The target is a bacterial molecular chaperone.

Target sequence: MTDMPRSPGRKPYHYEMFNQQIGEIRSLLHILEMRDGLDEAANRPLLDIYETGEGVILEFDLPGFKLEDISLKVCGLMLMLDAYKPREATDGGLICMERHFGRFHHAVHIPGNVDPCSITAEYRRGVLRVVCPKTGELQVPIKEITIE

Starting minibinder sequence: SRAETIARMLALMMLLIYAEGSTKYADDEATAERIAEEVLAVIRERAGGLPTDVPVTVEDKNGKQEINAPELYEYAKRNLQASLEKARERLAQ

All structures and binding outcomes here are computed, and none is measured.

Q: What happens with Y18K in the binder's first helix and V39A in its second?

A: The variant scores far below the starting design, with no reliable pose. Binder Tyr18 lies against target Leu29, Met80, His105 and Ala107 and hydrogen-bonds to Arg26, whereas binder Val39 only grazes target Leu32. Losing the ring is the likelier cause, though the mutations are not tested separately.

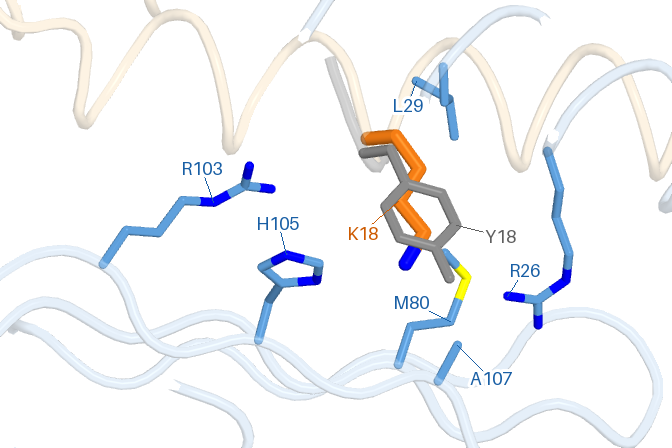
Y18K overlaid on the parent pose, with the old side chain gray, the new one orange, and target Arg26, Leu29, Met80 and His105 blue. Throughout, dashed lines are the polar contacts of just the one model drawn; some don't hold up in repeat predictions, and the text doesn't count them.

Q: How do A7L and I17E, both in the first helix, fare?

A: They are predicted to bind far more weakly than the parent sequence, and the placement becomes uncertain. Binder Ala7 sits against target Met17 and Phe18, and binder Ile17 against target Lys73 and Met80. Leucine may crowd the first site, or glutamate may bury a charge at the second.

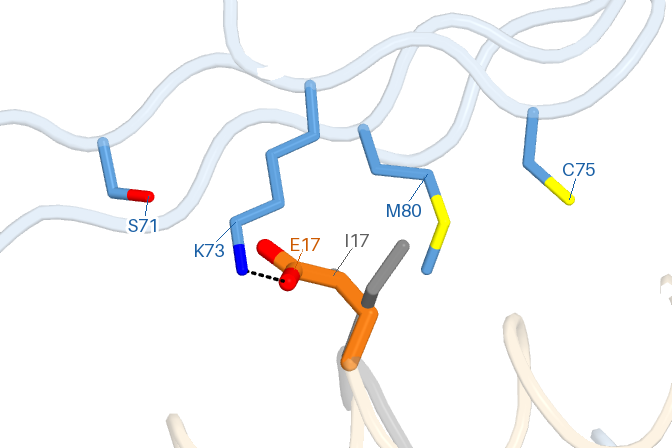
I17E beside target Ser71, Lys73, Cys75 and Met80.

Q: What does L10V do in the same helix?

A: It is far inferior by the score, leaving no dependable pose. Binder Leu10 touches target Phe18, Cys75 and Pro141. Valine is also hydrophobic, but its shorter reach and lower helix propensity may suit this patch poorly.

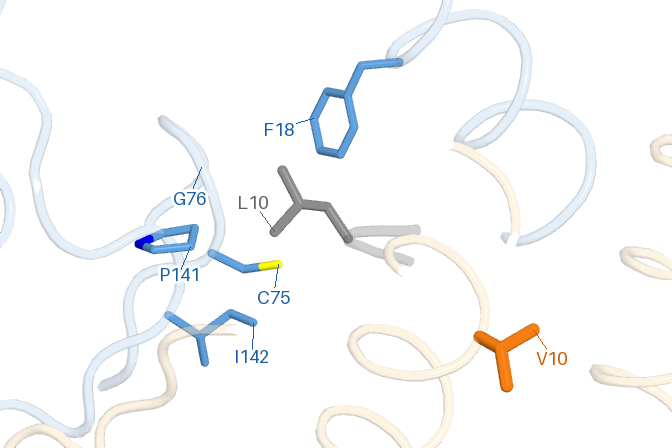
L10V overlaid on the parent pose, near target Phe18, Cys75 and Pro141.

Q: What about A26P and D27N, in the loop after the first helix?

A: The pair is computed to be strongly unfavorable, and no convincing complex emerges. Neither original residue touches the target consistently, so contacts do not explain the result. Proline may distort the turn between the helices.

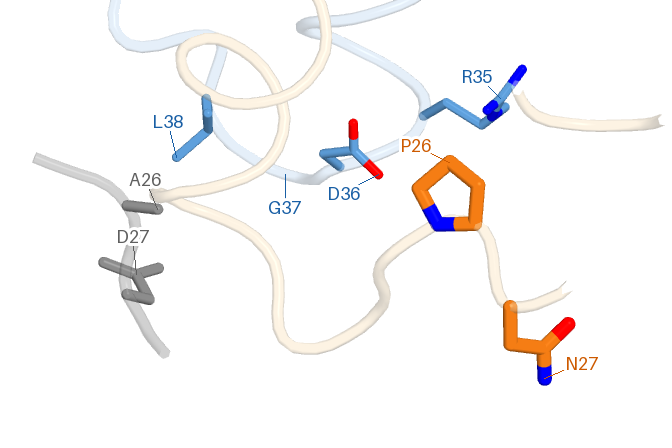
A26P and D27N overlaid on the parent pose, near target Arg35, Asp36 and Leu38.

Q: How does L15P, within the first helix, compare?

A: It is predicted to bind worse than the parent sequence. Proline keeps leucine's contacts with target Ile25 and Leu29, but binder Tyr18 loses its hydrogen bond to target Arg26, and binder Arg46 its salt bridge to target Glu24. Lacking a backbone amide hydrogen, proline probably disturbs the helix.

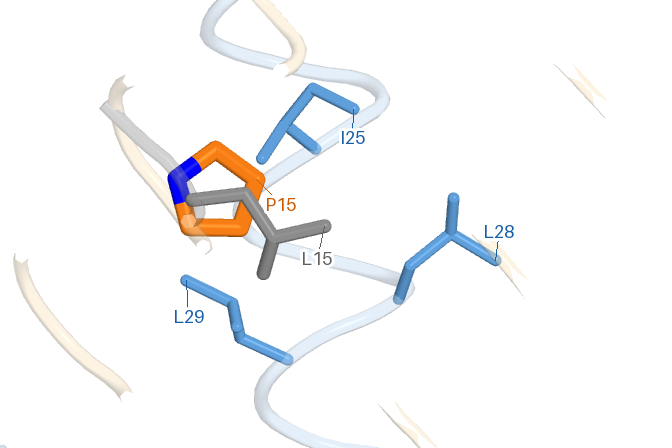
L15P beside target Ile25, Leu28 and Leu29.

Q: And if that helix takes A11Q and L15Y?

A: This variant scores far below the parent sequence and cannot be placed reliably. Binder Ala11 rests on target Gln21, a turn away from where binder Leu15 meets target Ile25 and Leu29. Either larger replacement could overfill the space between the helices.

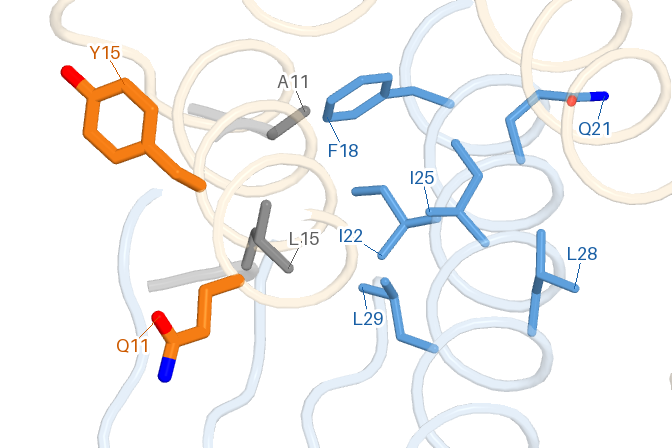
A11Q and L15Y with target Gln21, Ile25 and Leu29.

Q: What comes of S22T, late in the first helix?

A: It scores about level with the parent sequence and is not kept. Threonine's hydroxyl preserves serine's hydrogen bond to target Arg103, which may explain the tolerance, although binder Tyr18 loses contact with target Arg26 and Met80.

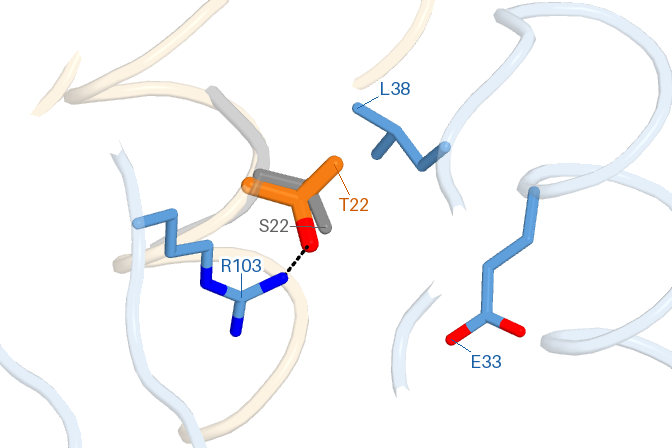
S22T beside target Glu33, Leu38 and Arg103.

Q: What follows from M13F in the first helix and E59L in the first strand?

A: The variant is predicted to bind more tightly and becomes the parent sequence. The pose shifts, and binder residue 13 trades target Ile142 for Cys75 and Met80, sulfur-bearing partners that suit an aromatic ring. Binder Glu59 pairs its backbone with target Ile142 and Glu144, while Leu59 pairs with Val74 and touches Cys117 and Ile145.

Elsewhere, binder Ala11, Met14 and Ile17 gain target Ile25, Ala107 and Asp82, respectively, though Met14 loses target Met78, and binder Tyr18 loses target Arg26 and Met80. Better hydrophobic packing plausibly outweighs the losses, but neither mutation can be credited alone.

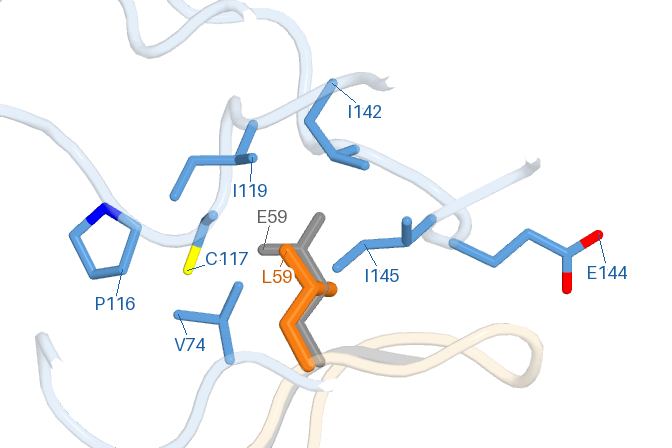
E59L with the old binder overlaid on the new pose, near target Val74, Cys117, Ile142, Glu144 and Ile145.

Q: On this background, what does L10Q do in the first helix?

A: It is inferior by the score. Binder Leu10 now nestles among target Phe18, Cys75, Met78 and Met80. Glutamine hydrogen-bonds to the Cys75 backbone but packs only against Met78, while binder Asp60 gains contact with target Lys73. Together with L10V, this suggests the site needs both reach and hydrophobicity.

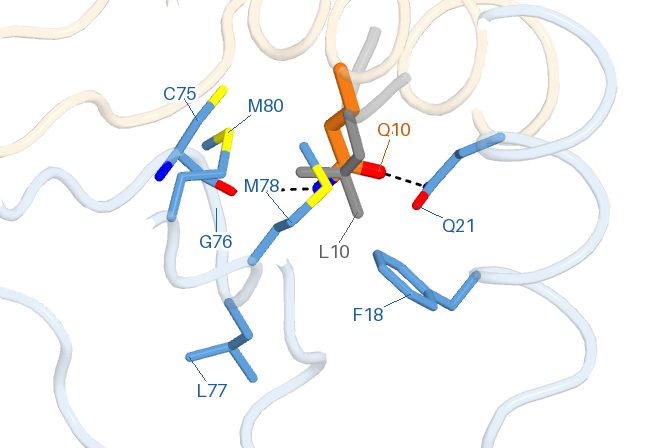
L10Q among target Phe18, Cys75, Met78 and Met80.

Q: How do I17V and E20D, a helical turn apart, perform?

A: Predicted binding is far weaker, with no trustworthy pose. Binder Ile17 spans target Ser71, Lys73, Met80 and Asp82, and binder Glu20 forms a salt bridge with that lysine. Each mutation keeps the chemistry but removes a carbon, so either side chain may fall short.

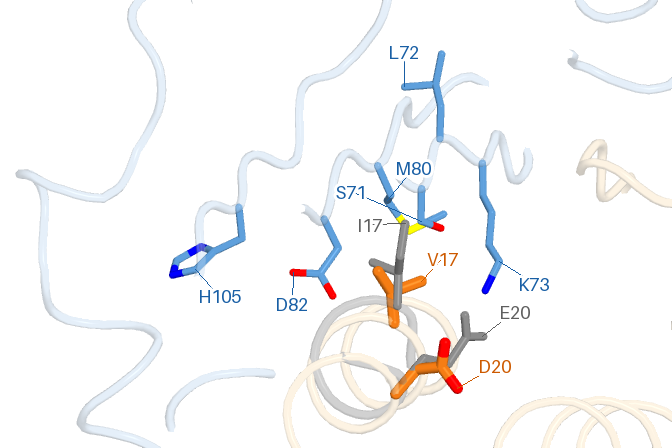
I17V and E20D beside target Ser71, Lys73, Met80 and Asp82.

Q: What is the effect of K24Y, near the end of the first helix?

A: It is computed to be highly unfavorable, and the binder's placement is uncertain. Binder Lys24 only brushes target Glu68, so the contacts leave this large drop unexplained.

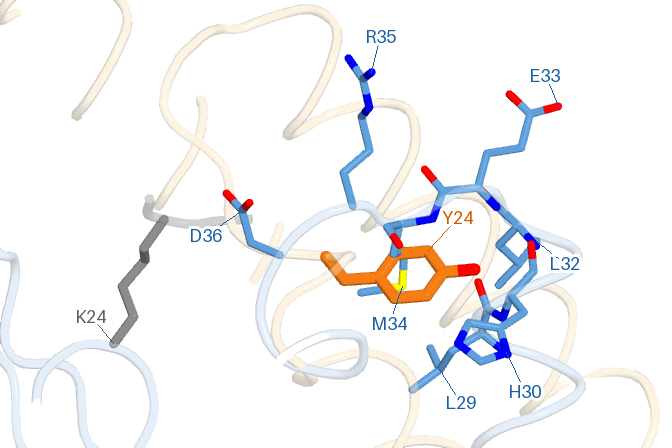
K24Y overlaid on the parent pose, with target Leu29, Leu32, Glu33 and Asp36.

Q: Where do the first-helix mutations E20Q and Y25L land?

A: They score far below the parent sequence. At binder position 20, the salt bridge to target Lys73 becomes a hydrogen bond. Binder Tyr25 hydrogen-bonds to target Asp69 and touches Tyr84, whereas leucine contacts Tyr84 and Arg103. The pose shifts, taking binder Phe13 from target Cys75 and Met80 to Ile142. Weaker polar anchoring at either site may be responsible.

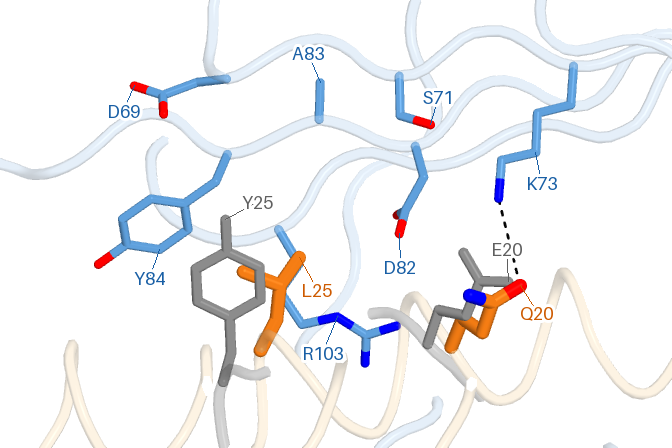
E20Q and Y25L with target Asp69, Lys73, Tyr84 and Arg103.

Q: What does M14P do midway along the first helix?

A: The variant is predicted to bind far worse and finds no reliable pose. Binder Met14 reaches target Phe18, Ile22, Met80, His105 and Ala107. Proline probably both vacates this pocket and disrupts the helix.

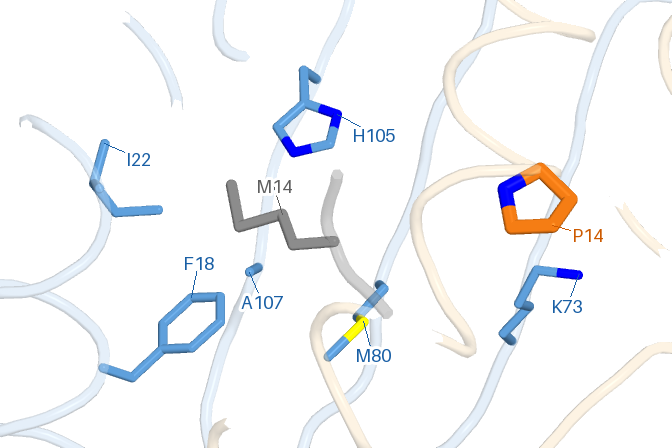
M14P overlaid on the parent pose, among target Phe18, Ile22, Met80, His105 and Ala107.

Q: How does Y25R fare at the end of that helix?

A: It is superior by the score and joins the parent sequence. Arginine gives up tyrosine's contacts with target Asp69, stays against Tyr84 and forms a salt bridge with Asp82, which apparently outweighs the nearby positive charge of target Arg103. Binder Arg8 and Tyr18 also gain hydrogen bonds to target Gln21 and Arg103, respectively, while binder Ala11 loses target Ile25.

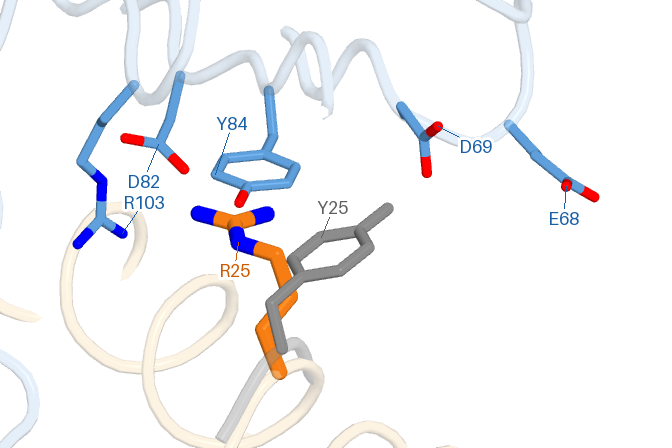
Y25R beside target Asp69, Asp82, Tyr84 and Arg103.

Q: What happens with N79W in the third helix?

A: It is predicted to bind much more weakly than the parent sequence. Binder Asn79 hydrogen-bonds to target Lys73, whereas tryptophan merely leans on it. The pose shifts, binder Phe13 leaves target Cys75 and Met80, and binder Arg8 loses its hydrogen bond to target Gln21. The bulky ring may push the binder out of register.

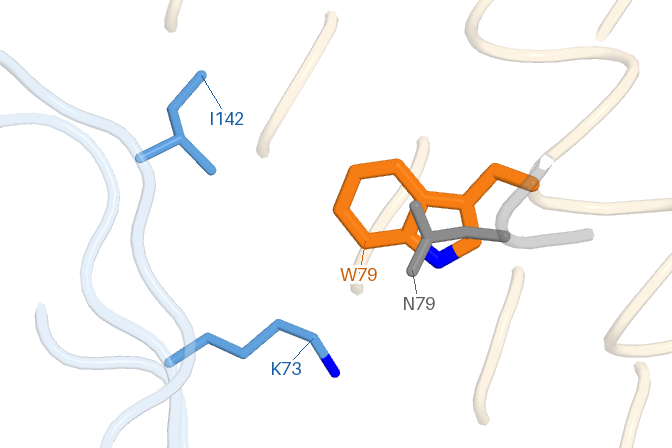
N79W with target Lys73 and Ile142.

The best design overall carries M13F, Y25R and E59L. It scores far above the start, and its interface is predicted with confidence.

Final sequence: SRAETIARMLALFMLLIYAEGSTKRADDEATAERIAEEVLAVIRERAGGLPTDVPVTVLDKNGKQEINAPELYEYAKRNLQASLEKARERLAQ

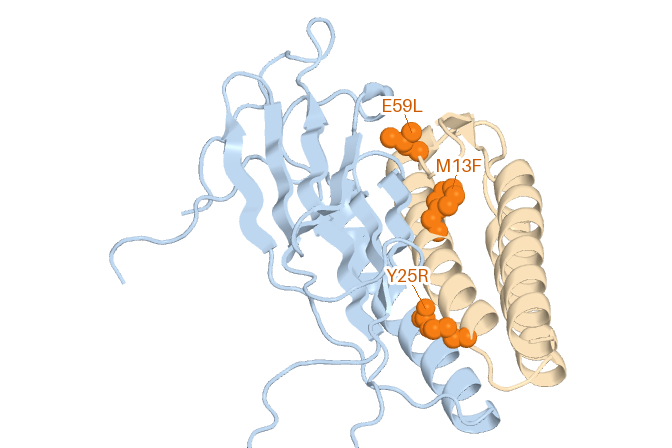
The final complex, with the target pale blue, the binder pale orange and the side chains changed by M13F, Y25R and E59L as orange spheres.

The predictions favor an unbroken first helix with a closely fitted hydrophobic face. Binder Leu10, Phe13, Met14 and Ile17 gather around target Met80, binder Leu15 meets target Ile25 and Leu29, and binder Tyr18 offers both a ring and hydrogen bonds near target Arg103. Small residues at binder positions 7 and 11 and a hydrophobic Leu59, its backbone paired with target Val74, also appear suitable, though these, like positions 13, 17, 18 and 20, are changed only in pairs.

Around that core, the predictions favor polar partners with enough reach: binder Glu20 and Asn79 for target Lys73, binder Arg25 for target Asp82, and a hydroxyl at binder position 22 for target Arg103. They disfavor proline in the first helix, shorter or more polar core residues, and bulky aromatics at binder positions 24 and 79.